Reviewing a minibinder for a Gemmatimonadota Crp/Fnr regulator

A phenylalanine on a target loop, just after two glycines, marked one end of the site; the other end was a helical patch of arginines and aromatic residues. The target was a Crp/Fnr family transcriptional regulator from Gemmatimonadota, possibly one domain of it, and the binder was a 70-residue minibinder. Nothing here was measured: every structure and effect was predicted.

Target sequence: MSSKRPVTRLAPDARAALLAYGARATWPGGFAIYQRAQPADGVFVVLSGRVVLRSRVKAGRGFVPVVAAEGETFGAEGLIPGSSYVTDARAEEASETLHLSAAQLRSCLREQPLVGGALLAQLMVERSALLEKLRELATLSVEERLIASVVRMADQSGLSDDAPLVLGPAQYRLLCELVGATRESVSLVFNRLVSAGLVEREGTTFSVPDVGALAKRLSATWVEEDTAVPMTREDGGSIATRA

Starting binder: SLEEKADEILNGDFSTEEKNSKIKELLPEFDVAIEKYERLVFKNKSFEDLAKLVSLEASMDELYFFLYFQ

In silico complex, binder last:
């Protein structure tokens, strides 16, 4: 069994078919796609780039429940009539999105049920991932959550298992927000990982030379905590559909 | 500018404790400025406002890095 969680995303041919129903938009890195409390409609699909969903916890502090990458969705609360967005959404880098209104999704489901169904299935996959993140927030230490977030960040970047992950101050800020911990708490963990030789620091940059070695520390921590039966994941590959 | 004040603190002839104190006093001003420019970037769709937001965020990130990675 692979030690990595499978990354499930909407298939490229489903994304292409959805273009007939929605509107494309491009976003320079840093641009806001929507803000919290704005009236919501529909759902977004990331065609390229990355979108960060952020909530405010305190002034100047955020929590990031979701980073949506290529083939993933965001803003689906807009499928609920009369809803408002519950987070900000901001392009982390130059990004392209596809937006379907609730009406456009209904048309897609009616006219091309396999394509519309693939989008709905993707929402359910992403709901399952959020439930797993909720479990992690409730049950893992700051160190365990940080390691898990770094591993996911490397996977989303398309890096090979052997390639180093390099993190500047902006990536450090994002990690604190993904973990949901203070910068001080996260710095203590980074310092321990540096002392353990799993993270290297040069000036304002951290590198993770071996993401696999870092992932093994997460597995060892689970054993040390006298864990219950490890959580079983279902294979997400059976959800793929075609129009 | 807030970025200039941050650079003056970081590059200035101050002890680490003095720098930490000055940074902690300055960070709330960064919070206010960043919130302002987040709204302006969304409202105006302006590359000028975006450039300022990115600059403020980078400067703030450097201050936090100094505070916690000495």
């Amino acid at each position: 069994m692979s030690s990595k969680r499978p990354v499930t995303r909407l298939a490229p041919d489903a994304r292409a078919a959805l273009l007939a129903y929605g509107a494309r938009a491009t976003w320079p890195g840093g641009f806001a796609i929507y803000q919290r409390a704005q009236p919501a409609d529909g759902v977004f699909v990331v065609l390229s780039g990355r979108v960060v969903l952020r909530s405010r916890v305190k002034a100047g502090r955020g929590f990031v429940p979701v980073v949506a990458a290529e083939g993933e969705t965001f803003g689906a609360e807009g499928l609920i009539p009369g809803s408002s967005y519950v987070t900000d959404a901001r392009a982390e880098e130059a990004s392209e999105t596809l937006h379907l209104s609730a009406a456009q999704l209904r048309s897609c489901l009616r006219e091309q049920p396999l394509v519309g169904g693939a989008l709905l299935a993707q929402l359910m996959v992403e709901r399952s991932a959020l439930l797993e993140k909720l479990r992690e927030l409730a049950t893992l230490s700051v160190e365990e959550r940080l390691i898990a977030s770094v591993v996911r960040m490397a996977d989303q970047s398309g890096l090979s298992d052997d390639a180093p992950l390099v993190l500047g101050p902006a990536q450090y800020r994002l990690l604190c927000e993904l973990v949901g911990a203070t910068r001080e708490s996260v710095s203590l963990v980074f310092n321990r990982l540096v002392s353990a030789g799993l993270v290297e620091r040069e000036g304002t940059t951290f590198s993770v030379p071996d993401v696999g070695a870092l992932a093994k520390r997460l597995s060892a921590t689970w054993v040390e905590e006298d864990t219950a039966v490890p959580m079983t994941r279902e294979d997400g590959g059976s959800i793929a559909t075609r129009a | 500018s807030l970025e200039e004040k941050a650079d003056e603190i970081l590059n200035g002839d101050f002890s680490t404790e003095e720098k930490n104190s000055k940074i902690k006093e300055l960070l709330p001003e960064f919070d206010v400025a960043i919130e302002k420019y987040e709204r302006l970037v969304f409202k105006n769709k302006s590359f000028e406002d975006l450039a300022k937001l990115v600059s403020l965020e980078a400067s703030m990130d450097e201050l936090y890095f100094f505070l916690y990675f000495q």

The binder's second helix and the beginning of its third gathered around that phenylalanine, target F31. The third helix continued past target R90 and R173 and ended in a cluster of aromatic side chains. Each variant was made from, and compared with, the best design up to that point, called the parent sequence.

D31G + F42H + L50F was predicted to bind far more weakly. In the parent sequence, binder D31 had rested on target G60, F42 on target A32, Y34 and Q35, and L50 on target G30 and F31. No reliable placement emerged, so crowding by the new phenylalanine remained only one possible cause.

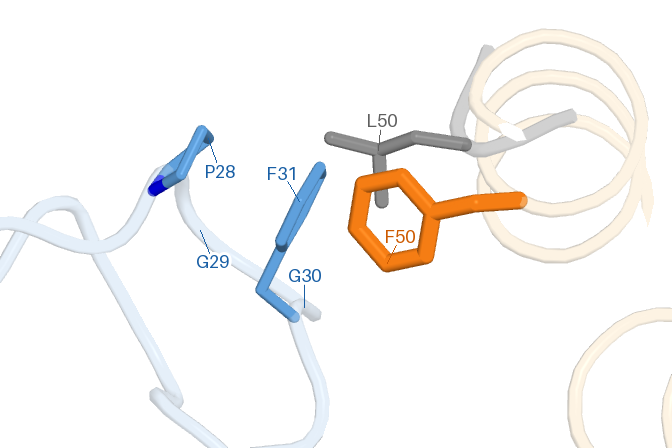
L50F beside target P28 to F31, with the old side chain gray, the new one orange and target residues blue. These views use one predicted model apiece and draw its polar contacts as dashes; the description keeps to bonds found in a majority of the models.

K45L + L50M + Y68N left the modelled interface about as good as before, though the binder sat differently. Binder L45 reached target L134, while M50 and N68 gave up their predecessors' hold on target G30 and F31 and on target R183 and E184. The tie therefore said little about the original binding mode.

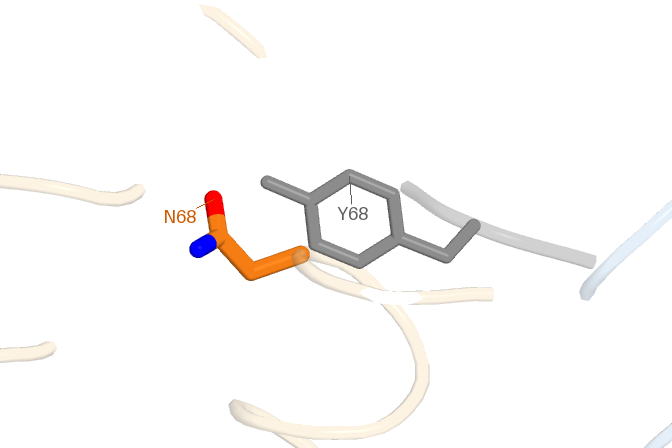
Y68N, with the old binder laid onto the new pose and no target residue near enough to draw.

With F42Y + L53Y + D61G, the modelled interface deteriorated. The variant could not be placed with confidence. Binder L53 had only grazed target R90, but D61 had lain against target P169 and formed a salt bridge with R173. Glycine cannot supply that charge and favors helices poorly, which may have outweighed either new tyrosine.

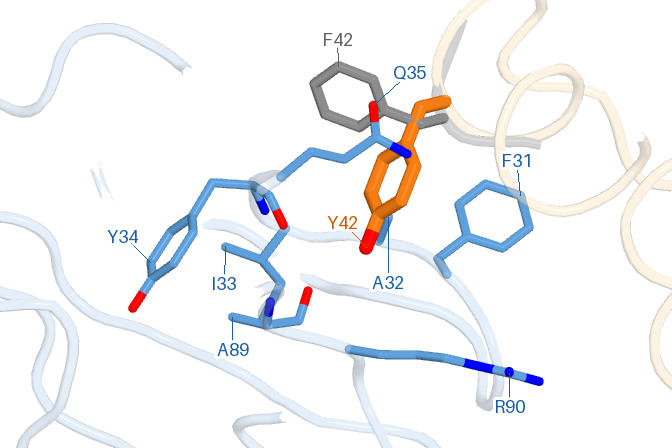
F42Y near target A32, Y34 and Q35, with the variant laid onto the earlier pose.

V41I + F47Y was predicted to bind more weakly. Binder I41 met target F31 as valine had, whereas Y47 kept target P28 but lost F31. The added hydroxyl may have shifted the ring within this nonpolar patch, although the larger isoleucine could also have contributed.

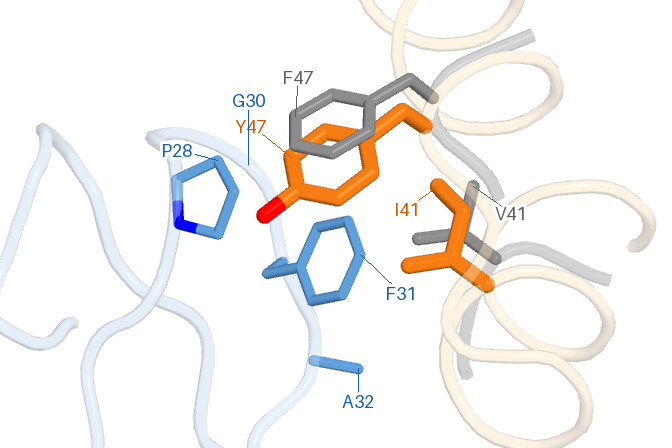
V41I and F47Y beside target P28, G30, F31 and A32.

The modelled interface deteriorated sharply with F65Y + Y68K + F69H. Binder F65 had covered target P169, T204 and F206, and Y68 had leaned on target R183 and E184. F69 had nestled among target Y172, S187, F190 and F206. No dependable pose remained, plausibly because more polar groups suited this largely hydrophobic surface badly.

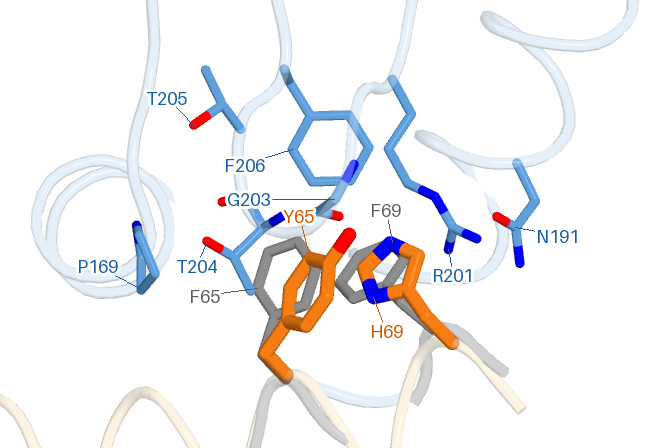
F65Y and F69H near target P169, R201 and F206, with the variant laid onto the earlier pose.

For S46D + F47Y + L53S, predicted binding was weaker. The binder moved, putting D46 against target K58, Y47 against target V57 and L137, and S53 against target V86. Tyrosine at binder position 47 had again failed to hold target F31, though again in the company of other mutations.

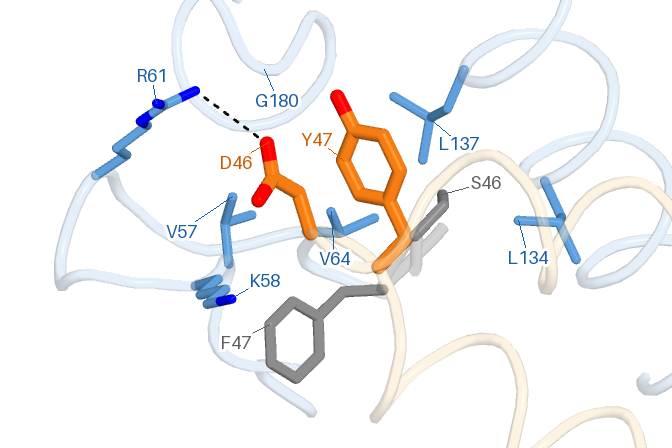
S46D and F47Y near target V57, K58 and L137, with the old binder laid onto the new pose.

L53H + E57R + Y64R made the modelled interface deteriorate greatly. Binder E57 had formed a salt bridge with target R90, and Y64 had lain against target R183. Both substitutions would set one arginine facing another, so repulsion was a reasonable inference, but there was no trustworthy structure to check it against.

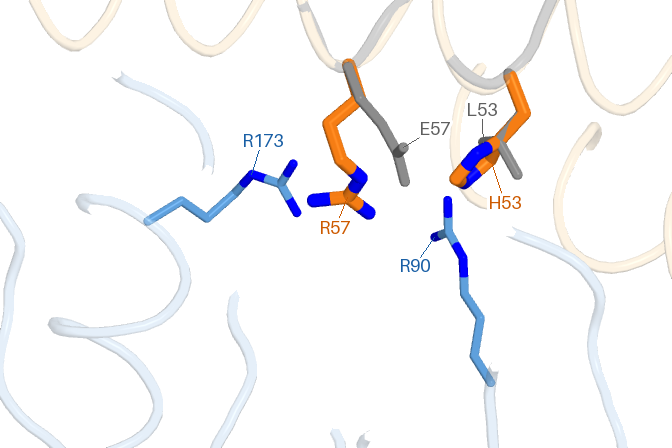
L53H and E57R near target R90 and R173, with the variant laid onto the earlier pose.

R39I + K45Y + F69P was predicted to bind much more weakly. Its position on the target was unresolved. Binder R39 and K45 had made only glancing contacts, making position 69 the likelier cause. Proline removed the ring and would probably distort the helix end, where the backbone had hydrogen-bonded to target R201.

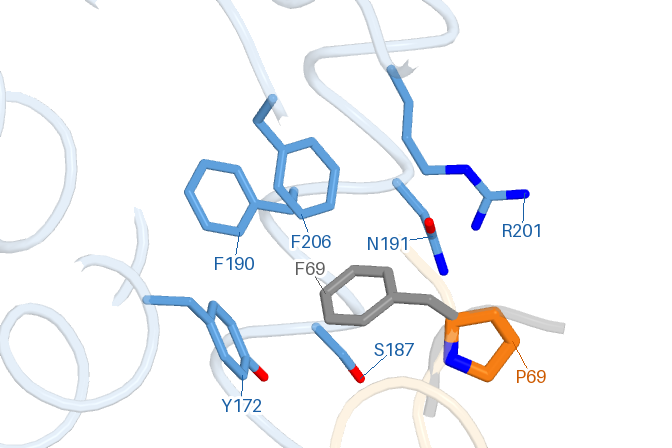
F69P near target Y172, F190, R201 and F206, with the variant laid onto the earlier pose.

With K45R + L50A + V54Q, the modelled interface improved. Binder K45 had merely brushed target F31 and A32, but arginine hydrogen-bonded to the A32 backbone. Binder A50 still touched target F31 while releasing G30, and Q54 covered target G29 and G30, where valine had made no lasting contact. Glycine-rich loops leave backbone accessible, which probably suited the longer polar side chains. All three mutations entered the parent sequence.

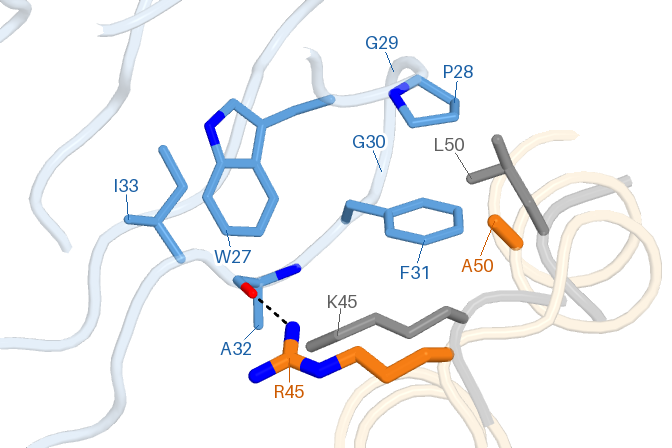
K45R and L50A along target W27 to I33.

F42W + L67Y was predicted to bind more tightly. Binder W42 kept the phenylalanine's contacts, extended to target Q38 and hydrogen-bonded to target Q35, as befits a larger ring carrying an NH group. Binder F65 also picked up target G168 and T205. Position 67 made no persistent contact before or after, so tryptophan was the likelier contributor, though it was not tested alone. Both were carried forward.

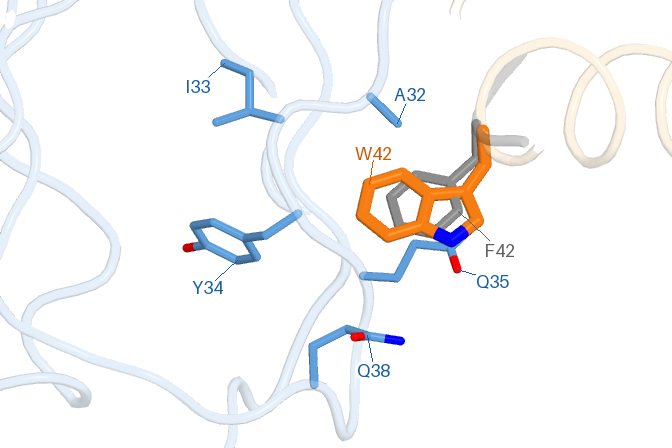
F42W beside target A32, I33, Y34, Q35 and Q38.

Predicted binding became weaker with F47H + Q54R + Y68F. Binder H47 and F68 kept their predecessors' partners, while F65 let go of target G168 and T205. Binder R54 still covered target G29 and G30 but lacked the hydrogen bond that Q54 had made to the backbone of target E92. That loss, or histidine's polarity beside target F31, may have been responsible.

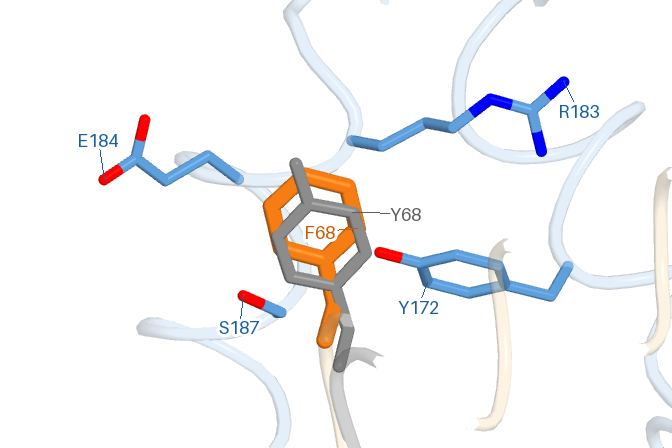
Y68F beside target Y172, R183, E184 and S187.

K43E + E62Y + Q70N improved the modelled interface. Binder E62 had scarcely reached target P169, whereas tyrosine lay against both P169 and T204, and aromatic rings stack well on proline. Binder E43 stayed clear of the target and N70 only skimmed target R201, so Y62 seemed the best explanation. The gain came even though binder F65 lost target G168 and T205, and Y68 lost target S187. The variant became the parent sequence.

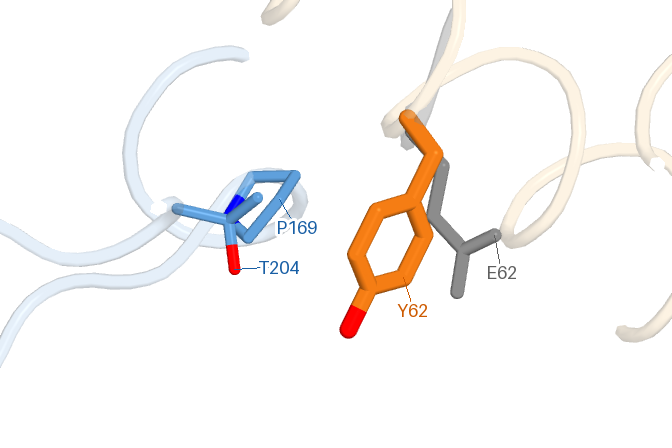
E62Y beside target P169 and T204.

L53Q + M60E + Y62T was predicted to bind far more weakly. No convincing pose was found. Threonine could hardly replace the ring of binder Y62 on target P169 and T204, but earlier designs had managed without it. Making the lightly engaged binder L53 and M60 polar may also have mattered; the contacts did not explain so large a drop.

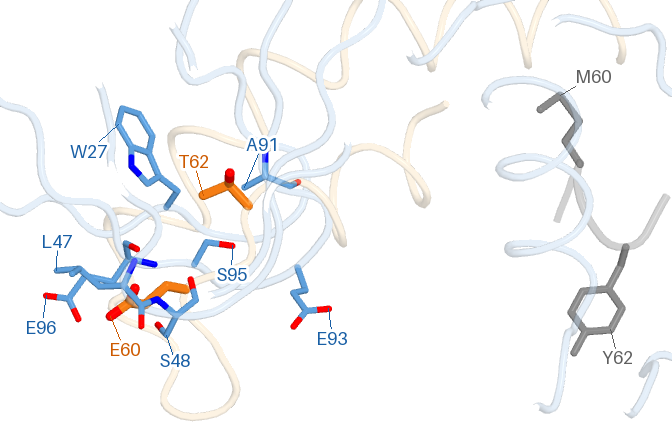
M60E and Y62T, with the variant laid onto the earlier pose and target W27, L47, S48, A91, E93, S95 and E96 drawn.

Under D61I + Y68W + F69L, the modelled interface deteriorated severely. The binder had no well-defined placement. Isoleucine removed the charge that had paired with target R173, tryptophan added bulk by target R183, and leucine replaced the ring that had met target Y172, F190 and F206. Any of these could have contributed.

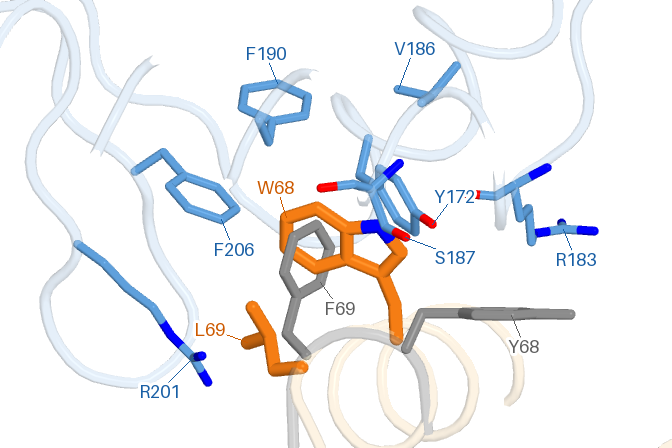
Y68W and F69L near target Y172, R183, F190 and F206, with the variant laid onto the earlier pose.

Y64L + F65L was predicted to bind much more weakly. Yet binder L64 still touched target R183, and L65 kept the phenylalanine's partners and added target Y172. Binder D61 lost target A170 but gained a salt bridge with R183, and F69 gained packing against target N191 and R201. These contacts did not account for the result; perhaps flat rings fitted the surface better than branched chains.

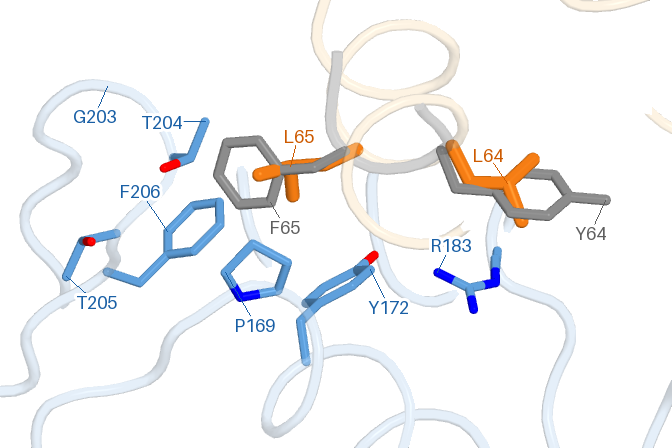
Y64L and F65L near target P169, Y172, R183 and F206.

The best design overall carried F42W + K43E + K45R + L50A + V54Q + E62Y + L67Y + Q70N. It was predicted to bind far more tightly than the starting binder, and its interface was modelled with confidence.

Final binder: SLEEKADEILNGDFSTEEKNSKIKELLPEFDVAIEKYERLVWENRSFEDAAKLQSLEASMDYLYFFYYFN

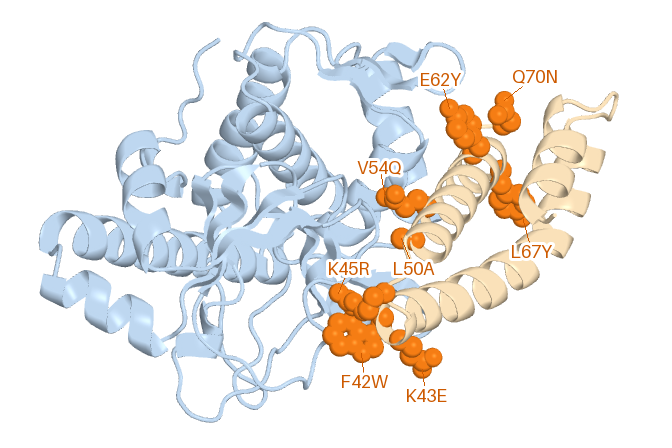
The final complex, with the target pale blue, the binder pale orange and side chains that differ from the start as orange spheres.

Every mutation was made alongside others, so preferences at single positions remained inferences. Around target F31, the predictions favored nonpolar binder residues: V41, F47 and a small A50. Beside these, they favored side chains that both pack and hydrogen-bond, with W42 at target Q35, R45 at the target A32 backbone and Q54 at the target E92 backbone. They also favored acidic binder residues at 57 and 61, opposite target R90 and R173, and aromatic ones at 62, 64, 65, 68 and 69 across the surface formed by target P169, Y172, R183, F190 and F206.

The predictions argued against adding polarity at binder position 47, removing either acid, facing the target's arginines with positive charge, or exchanging the rings at 64 and 65 for leucine. Binder F69 looked especially worth keeping, since every variant that replaced it was predicted to bind far more weakly.